Designing a minibinder against RecX

The target is the regulatory protein RecX from Balneatrix alpica.

Target sequence: MNEQSNQQSNQQSNQQSNQQSEQELYRYLLEHGVSLLGRRDYGETELARRLAQALLKRLRPSRSAKSQSVSQREPWSEASALQEEQDSLSYAEQVQPALSEQSQQQLIAQVVTRLQELGYLDDQRAARANVRQAVARGQGPLRIKAALQQKALPLEELQGEEAPADWLAQARAVRERRFGKALPTEVKEKAKQLRFLLYRGFNMQQALSALQQSEWDEWDD

Starting binder, 87 residues: SKKSERQKIYTVLVIESYEKGFDEYSKKGDFDDDEEEDDEDFEKLMEFVMKALKETIDDANEKGELNGDDDDIEEFMEELYKLFFKR

Modelled complex:
């Protein structure tokens, strides 16, 4: 009877400890997410990946798991909470049996949802801001697409309100701003202007069209 | 005319290949908003583009979409050089 009673008491203590550990992991991930979003915009997918990496680091044992500094640290003050998080590998070992891969994914999803509710995470707003800034810098759609992809931001904003309605016209405007309205006639000058437009991220058709008279100005007669 | 149809096909291949090459270049994370463009940066980008173009041409040739031989492919590459630097 005492052995069954002790086993039931241990199960209840383990369940309560696991719930407390998940609450601490949630807070850790939320604070980490706010810190990341304060440095730059992230897409939801990239942020979730960063949170997953942080969670796995927190849960994995250290390669040097014999750290005596963990056992020698004072139990605590709030000022040392960051230092405890750096030593979190011992903490993560205590929670590993309770946190399946599915539970990890659910925890990350809860944090992502909360960051969206708080207004820190908004993929469409971040994408629109990136498109606006890149267009103002005279970048073409390939470079803007690359930046959105690298940041895991929605690509539909390339056709959104912040993007030019006509990328061919934009390429011409960007060329004219840099080089003047006169079209190049010399091969070296054409090559220079073509390189500029291509590196700005205009595609080949847009860049070549910007070096020629528009269709309205073309005479075939 | 047959030359006009081949030129349209080649134009599509160049457009696709540049976008492929640009995408591969971008995955290396080399764009820096604070640095000015220089010829070395463009040449690195063009290495990715020319690799993608060769793959695209080889694929299209294997499928019979080019209807050309090695001389036709060489002429295309020469016209591409002129297109990059003479227009």
């Amino acid at each position: 009877m005492n052995e069954q009673s002790n086993q039931q008491s241990n199960q209840q203590s383990n369940q309560q400890s696991n719930q407390q550990s998940e609450q601490e992991l949630y807070r850790y991930l939320l604070e980490h997410g706010v810190s990341l979003l304060g440095r730059r915009d992230y897409g939801e997918t990239e942020l979730a990946r960063r949170l997953a990496q942080a969670l796995l680091k927190r849960l994995r044992p250290s390669r040097s798991a014999k750290s005596q500094s963990v056992s020698q640290r004072e139990p605590w003050s709030e000022a040392s909470a960051l230092q405890e998080e750096q030593d979190s590998l011992s903490y993560a070992e205590q929670v590993q049996p309770a946190l399946s891969e599915q539970s990890q994914q659910q925890l990350i999803a809860q944090v992502v949802t909360r960051l969206q509710e708080l207004g820190y995470l908004d993929d469409q707003r971040a994408a629109r801001a990136n498109v606006r800034q890149a267009v103002a810098r005279g970048q073409g759609p390939l470079r803007i697409k690359a930046a959105l992809q690298q940041k895991a931001l929605p690509l539909e904003e390339l056709q959104g309100e912040e993007a030019p309605a006509d990328w061919l016209a934009q390429a011409r405007a960007v060329r004219e701003r840099r080089f003047g309205k006169a079209l190049p006639t010399e091969v070296k000058e054409k090559a220079k202007q073509l390189r500029f437009l291509l590196y700005r991220g205009f595609n080949m058709q847009q860049a070549l069209s910007a070096l020629q008279q528009s269709e309205w100005d073309e005479w075939d007669d | 005319s047959k030359k006009s149809e081949r030129q349209k096909i080649y134009t599509v291949l160049v457009i696709e290949s540049y976008e492929k090459g640009f995408d591969e270049y971008s995955k290396k994370g080399d764009f820096d908003d604070d640095e000015e463009e220089d010829d070395e940066d463009f040449e690195k980008l063009m290495e990715f583009v020319m690799k993608a173009l060769k793959e695209t041409i080889d694929d299209a040739n294997e499928k019979g979409e080019l209807n050309g031989d090695d001389d036709d492919i060489e002429e295309f590459m020469e016209e591409l050089y002129k297109l990059f630097f003479k227009r």

All structures and binding effects here are computed by a model, not measured.

Q: Do the binder swaps p.Val14Asn and p.Glu19Gly improve, impair or maintain binding?

A: They likely impair it severely, and the model cannot place this candidate confidently. In the starting design, Val14 only grazes the target's Met204, while Glu19 rests against target Leu142 and hydrogen-bonds to Asn203. Glycine removes that side chain and may loosen the first helix, though either swap could be responsible.

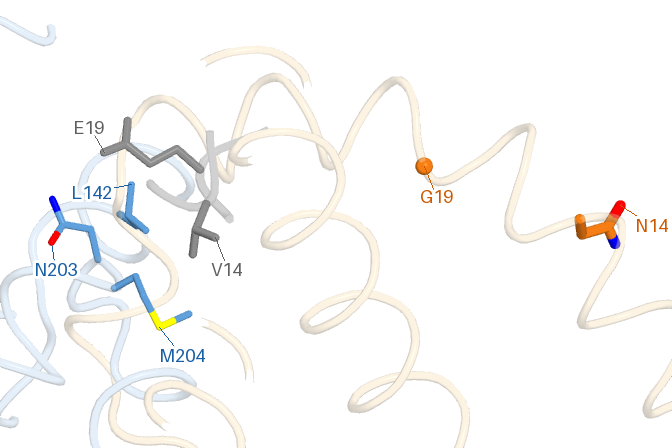
Swaps p.Glu19Gly and p.Val14Asn, laid onto the earlier pose near target Leu142, Asn203 and Met204, with old side chains gray, new ones orange and target residues blue. The close-ups each come from a single predicted structure, whose polar contacts are dashed; the text follows the consensus of the predictions, so the two can differ.

Q: With p.Phe42Met and p.Phe85Ile, would the binder hold the target more firmly?

A: No, less firmly, the model predicts. Phe42, in the binder's second helix, lies against target Arg195, Leu198 and Tyr199. Methionine loses Leu198, perhaps because a flexible chain fills this space less well than a ring. Binder position 85 makes no steady contact either way. The starting design remains the parent.

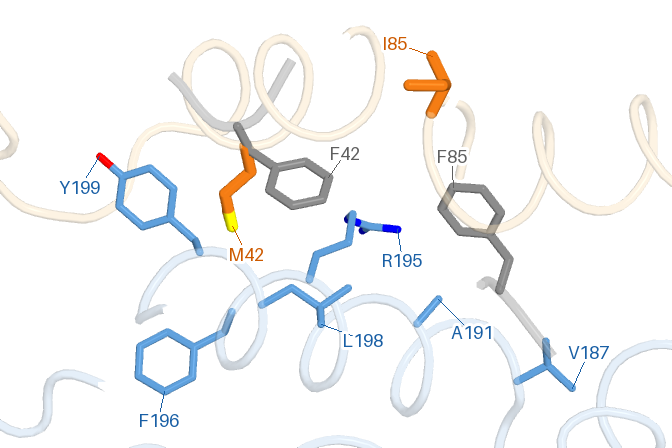
Swaps p.Phe42Met and p.Phe85Ile, with target Arg195, Leu198 and Tyr199.

Q: Do p.Leu83Phe and p.Lys86Ala reduce binding?

A: No, predicted binding increases. Leu83, in the binder's third helix, had no steady contact, whereas phenylalanine reaches target Val187, Ala191 and Leu194. Binder Lys86 only brushed Val187, but Ala86 makes a backbone hydrogen bond to target Arg195, as does binder Phe84. Together the swaps seem to seat the binder's tail better. This candidate becomes the parent.

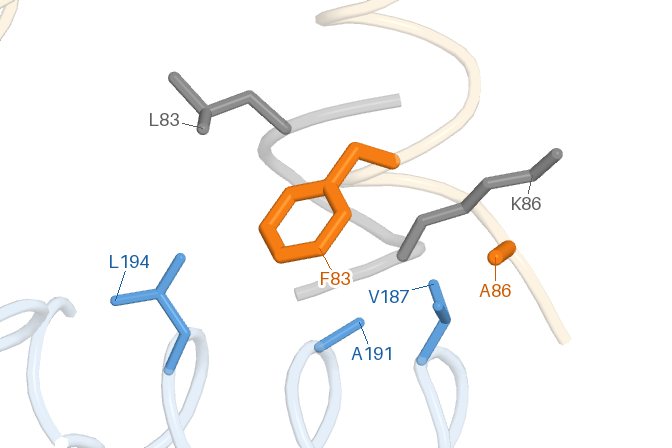
Swaps p.Leu83Phe and p.Lys86Ala beside target Val187, Ala191 and Leu194, with the old binder laid onto the new pose.

Q: Do p.Phe22Val and p.Asp23Val compromise recognition of the target?

A: Yes, recognition is predicted to suffer badly, with no reliable pose. In the parent's first helix, Phe22 nestles against target Leu142, Arg143 and Gly201, while Asp23 just skims target Gln149. Valine is probably too short to replace the ring, and two adjacent valines may also weaken the helix.

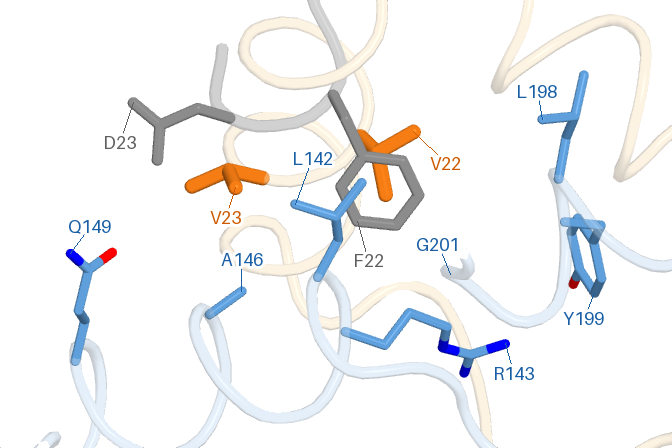
Swaps p.Phe22Val and p.Asp23Val, with target Leu142, Arg143, Gln149 and Gly201.

Q: Would the binder bind better or worse after p.Val14Ala and p.Tyr18Met?

A: Much worse, by prediction, and its placement becomes uncertain. The parent's Val14 now sits against target Met204. Its Tyr18 contacts target Leu142, Leu198 and Met204 and hydrogen-bonds to the Leu198 backbone. Methionine lacks both ring and hydroxyl, a plausible cause, although alanine also offers Met204 less surface.

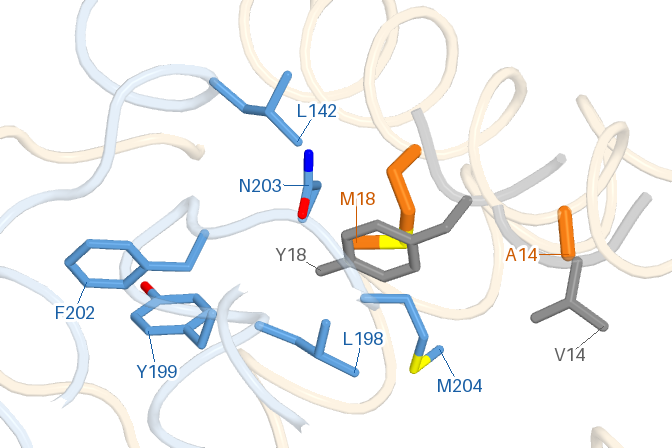
Swaps p.Tyr18Met and p.Val14Ala, with target Leu142, Leu198 and Met204.

Q: Will p.Phe42Leu and p.Phe84Ser let the binder engage the target more strongly?

A: No, the model expects far weaker engagement. Binder Leu42 misses target Leu198, as methionine did. Ser84 keeps the backbone hydrogen bond to target Arg195 but gives up phenylalanine's packing against Leu194, Leu198 and Met204. Neighbouring binder Phe83 loses its contacts too, suggesting that this end needs nonpolar bulk to stay seated.

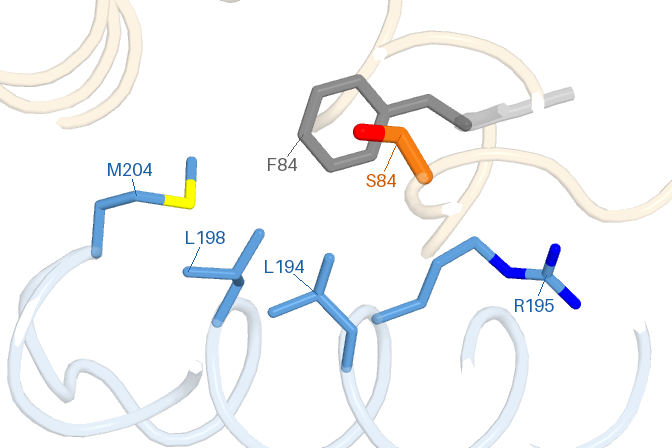
Swap p.Phe84Ser, with target Leu194, Arg195, Leu198 and Met204.

Q: Do p.Glu19Asp and p.Phe22Trp improve, impair or maintain binding?

A: They likely impair it. Binder Trp22 keeps the old ring's contacts and adds target Ala146 and Tyr199, but the shorter Asp19 loses target Asn203, hydrogen bond included. The binder's tail also lets go of target Val187 and Lys188. The larger ring may shift the fit, though the swaps cannot be judged separately.

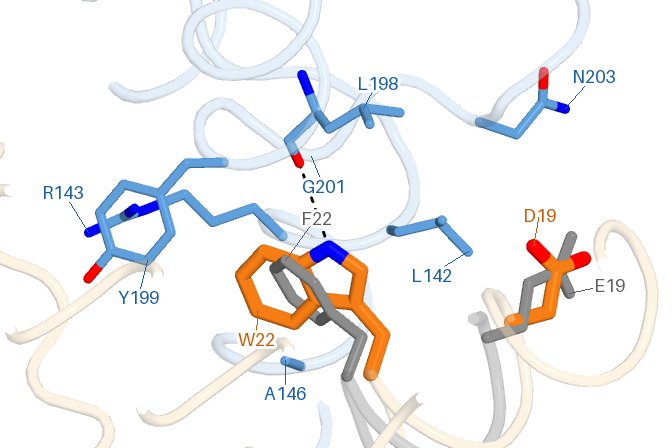
Swaps p.Phe22Trp and p.Glu19Asp, with target Leu142, Arg143, Ala146, Tyr199 and Asn203.

Q: With p.Phe22Asp and p.Asp32Gln, would the binder hold on more firmly?

A: No, its predicted hold is far weaker, and no convincing pose emerges. Asp32, in a binder loop, had only glancing contact with target Arg143. The likelier cause is binder position 22, where a small charged group replaces a ring packed against target Leu142, Arg143 and Gly201.

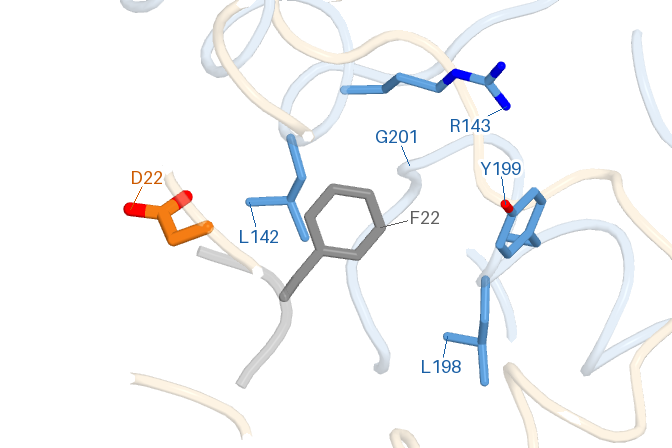
Swap p.Phe22Asp, laid onto the earlier pose near target Leu142, Arg143 and Gly201.

Q: Do p.Val14Ile and p.Tyr25Val reduce binding?

A: Yes, predicted binding drops sharply, leaving no trustworthy pose. Isoleucine is a modest enlargement of binder Val14, beside target Met204. Binder Tyr25 both packs against and hydrogen-bonds to target Tyr199, and valine can neither match its reach nor supply a hydroxyl. Either swap may contribute.

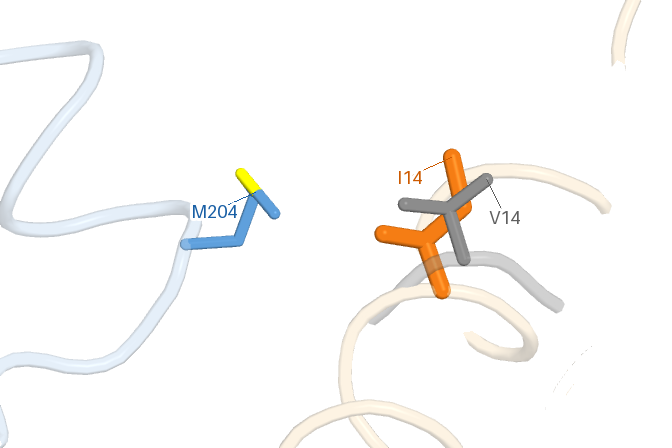
Swap p.Val14Ile, with target Met204.

Q: Do p.Tyr25Ile and p.Ala86Gln compromise recognition?

A: Yes, severely in the model, which cannot settle on a pose. The binder again loses the tyrosine that meets target Tyr199. Binder Ala86 bonds to target Arg195 through its backbone, which glutamine could in principle do too. Suspicion therefore falls on losing Tyr25, although that change is never tested alone.

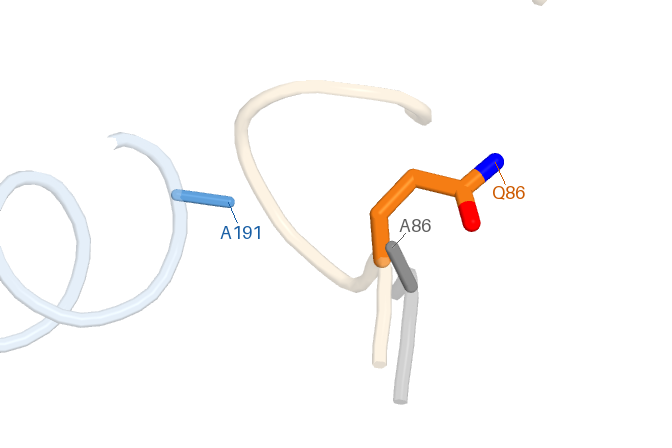
Swap p.Ala86Gln, with target Ala191.

Q: Would the binder bind better or worse after p.Ile15Phe and p.Glu37Ala?

A: Better, the model predicts. The parent's Ile15 only grazes target Met204, whereas phenylalanine extends from the first helix to cover Met204, Gln205 and Leu208. Binder Ala37 still touches target Tyr199, as glutamate did, and binder Glu36 gains a salt bridge to target Arg178. The added nonpolar packing plausibly helps, and both swaps pass into the new parent.

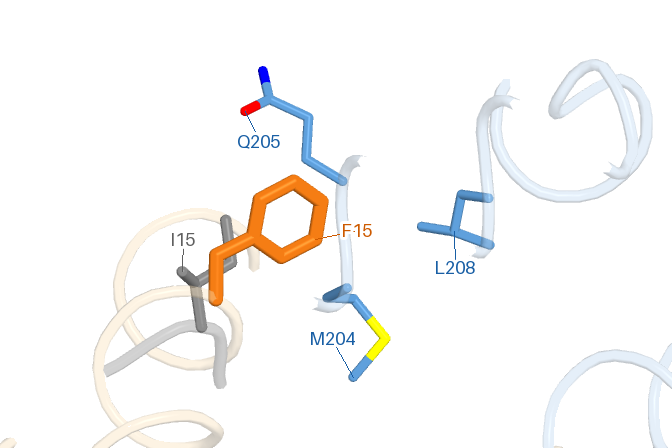
Swap p.Ile15Phe, with target Met204, Gln205 and Leu208.

Q: Will p.Thr11Val and p.Asp38Met let the binder engage more strongly?

A: Yes, stronger engagement is predicted. Neither old side chain had a steady contact. Now binder Val11 meets target Trp216, and binder Met38 lies against target Phe196 and Tyr199, so both bring nonpolar surface to aromatic rings. Binder Asp23 and Asp33 gain salt bridges to target Lys145 and Arg143 respectively, although binder Tyr25 loses its hydrogen bond. This candidate takes over as parent.

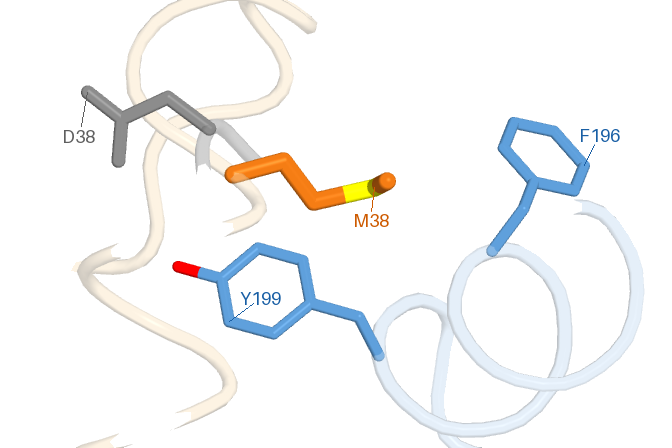
Swap p.Asp38Met, with target Phe196 and Tyr199.

Q: Do p.Tyr18Leu and p.Phe31Leu improve, impair or maintain binding?

A: They likely impair it greatly, and the model finds no dependable pose. Leucine cannot make binder Tyr18's hydrogen bond to the target's Leu198 backbone. Phe31, in the binder's loop, had rested against target Arg143 and Tyr199. Greasiness alone seems insufficient to replace this pair of rings.

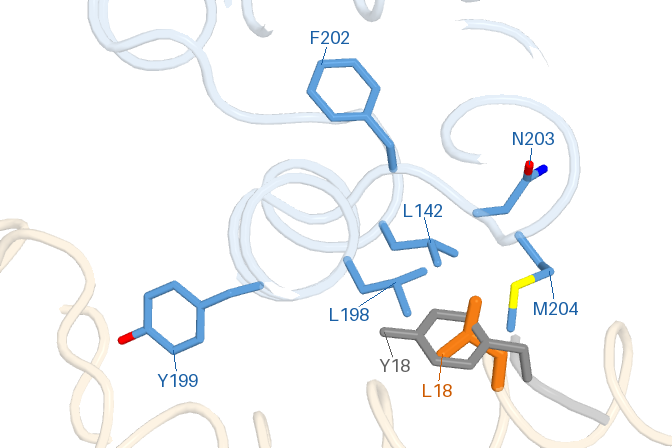
Swap p.Tyr18Leu, with target Leu142, Leu198 and Met204.

Q: With the reversions p.Phe83Leu and p.Ala86Lys, would the binder hold on more firmly?

A: No, less firmly, by prediction. In this parent, Phe83 contacts target Leu194, Trp216 and Trp219, and leucine keeps only Leu194. Binder position 86 touches the target lightly either way, but binder Phe84 loses its backbone hydrogen bond to target Arg195. This again favors the Phe83 and Ala86 pairing.

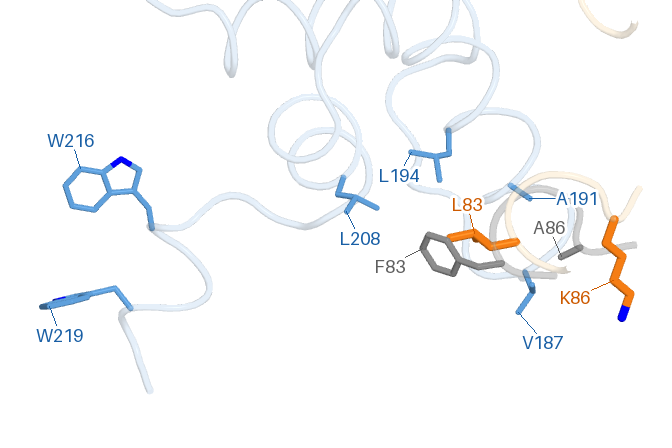
Swaps p.Phe83Leu and p.Ala86Lys, with target Leu194, Trp216 and Trp219.

Q: Do p.Asp32Met and p.Phe85Ser reduce binding?

A: Yes, predicted binding falls. Binder Met32 preserves the backbone hydrogen bond to target Tyr199, but Ser85 scarcely reaches target Arg195, against which phenylalanine had packed. Binder contacts with target Lys145, Trp216 and Trp219 also thin out. Losing the ring may matter, as may removing a negative charge near a positive surface.

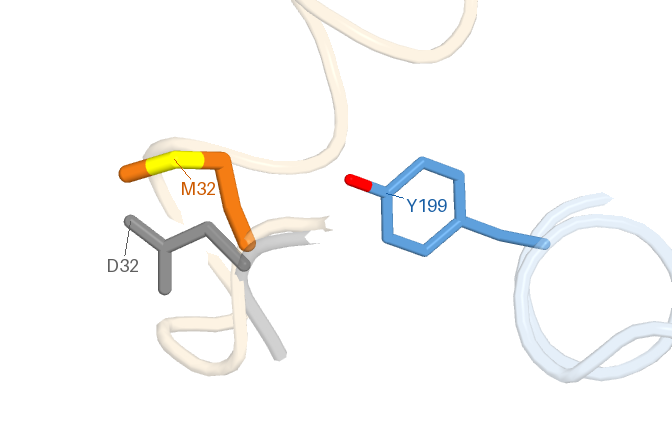
Swap p.Asp32Met, with target Tyr199.

Q: Do p.Leu45Gln and p.Phe76Trp compromise recognition?

A: Yes, predicted recognition is heavily compromised. Binder position 45 only skims the target before and after, and position 76 has no steady contact, so direct contacts explain little. The swaps may disturb the binder's own packing, since its salt bridges to target Lys145 and Arg195 disappear, as does its contact with target Trp219.

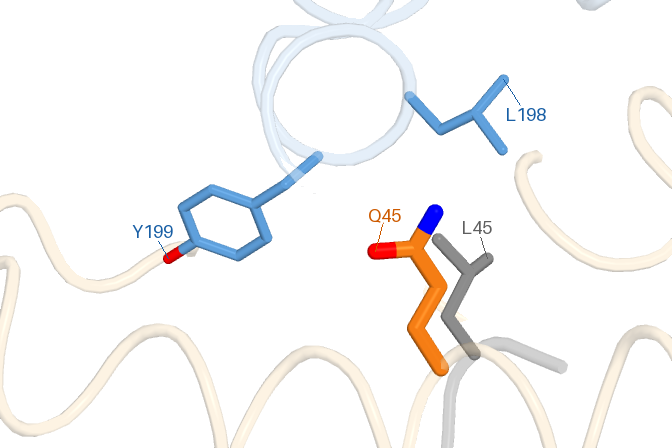
Swap p.Leu45Gln, with target Leu198 and Tyr199.

The best design carries p.Thr11Val, p.Ile15Phe, p.Glu37Ala, p.Asp38Met, p.Leu83Phe and p.Lys86Ala. It is predicted to bind far better than the start, with a confidently modelled interface.

Final sequence: SKKSERQKIYVVLVFESYEKGFDEYSKKGDFDDDEEAMDEDFEKLMEFVMKALKETIDDANEKGELNGDDDDIEEFMEELYKFFFAR

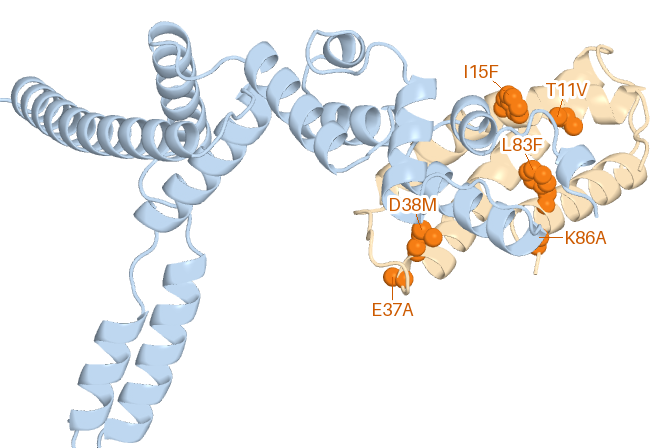
The final complex, with the target pale blue, the binder pale orange and side chains that differ from the start as orange spheres.

The predictions favor aromatic side chains at the centre of this interface, with the caveat that every swap was tested in a pair. Binder Tyr18 and Phe22 cover target Leu142, with Tyr18 also bonding to the Leu198 backbone. Binder Tyr25, Phe31 and Phe42 gather around target Tyr199, and Phe84 covers target Leu194, Leu198 and Met204.

Around that centre, the model favors more nonpolar surface: binder Phe15 against target Leu208, Met38 against target Phe196, and Val11 and Phe83 against target Trp216, with a small Ala86 in the tail. Acidic binder residues at 23, 33, 35 and 39 complement the target's lysine and arginines.

The predictions argue against trading the central rings for aliphatic or polar side chains, and against assuming that a larger ring will fit better. They also suggest leaving binder Leu45 and Phe76 alone, since residues that hardly meet the target may still hold the binding surface in shape.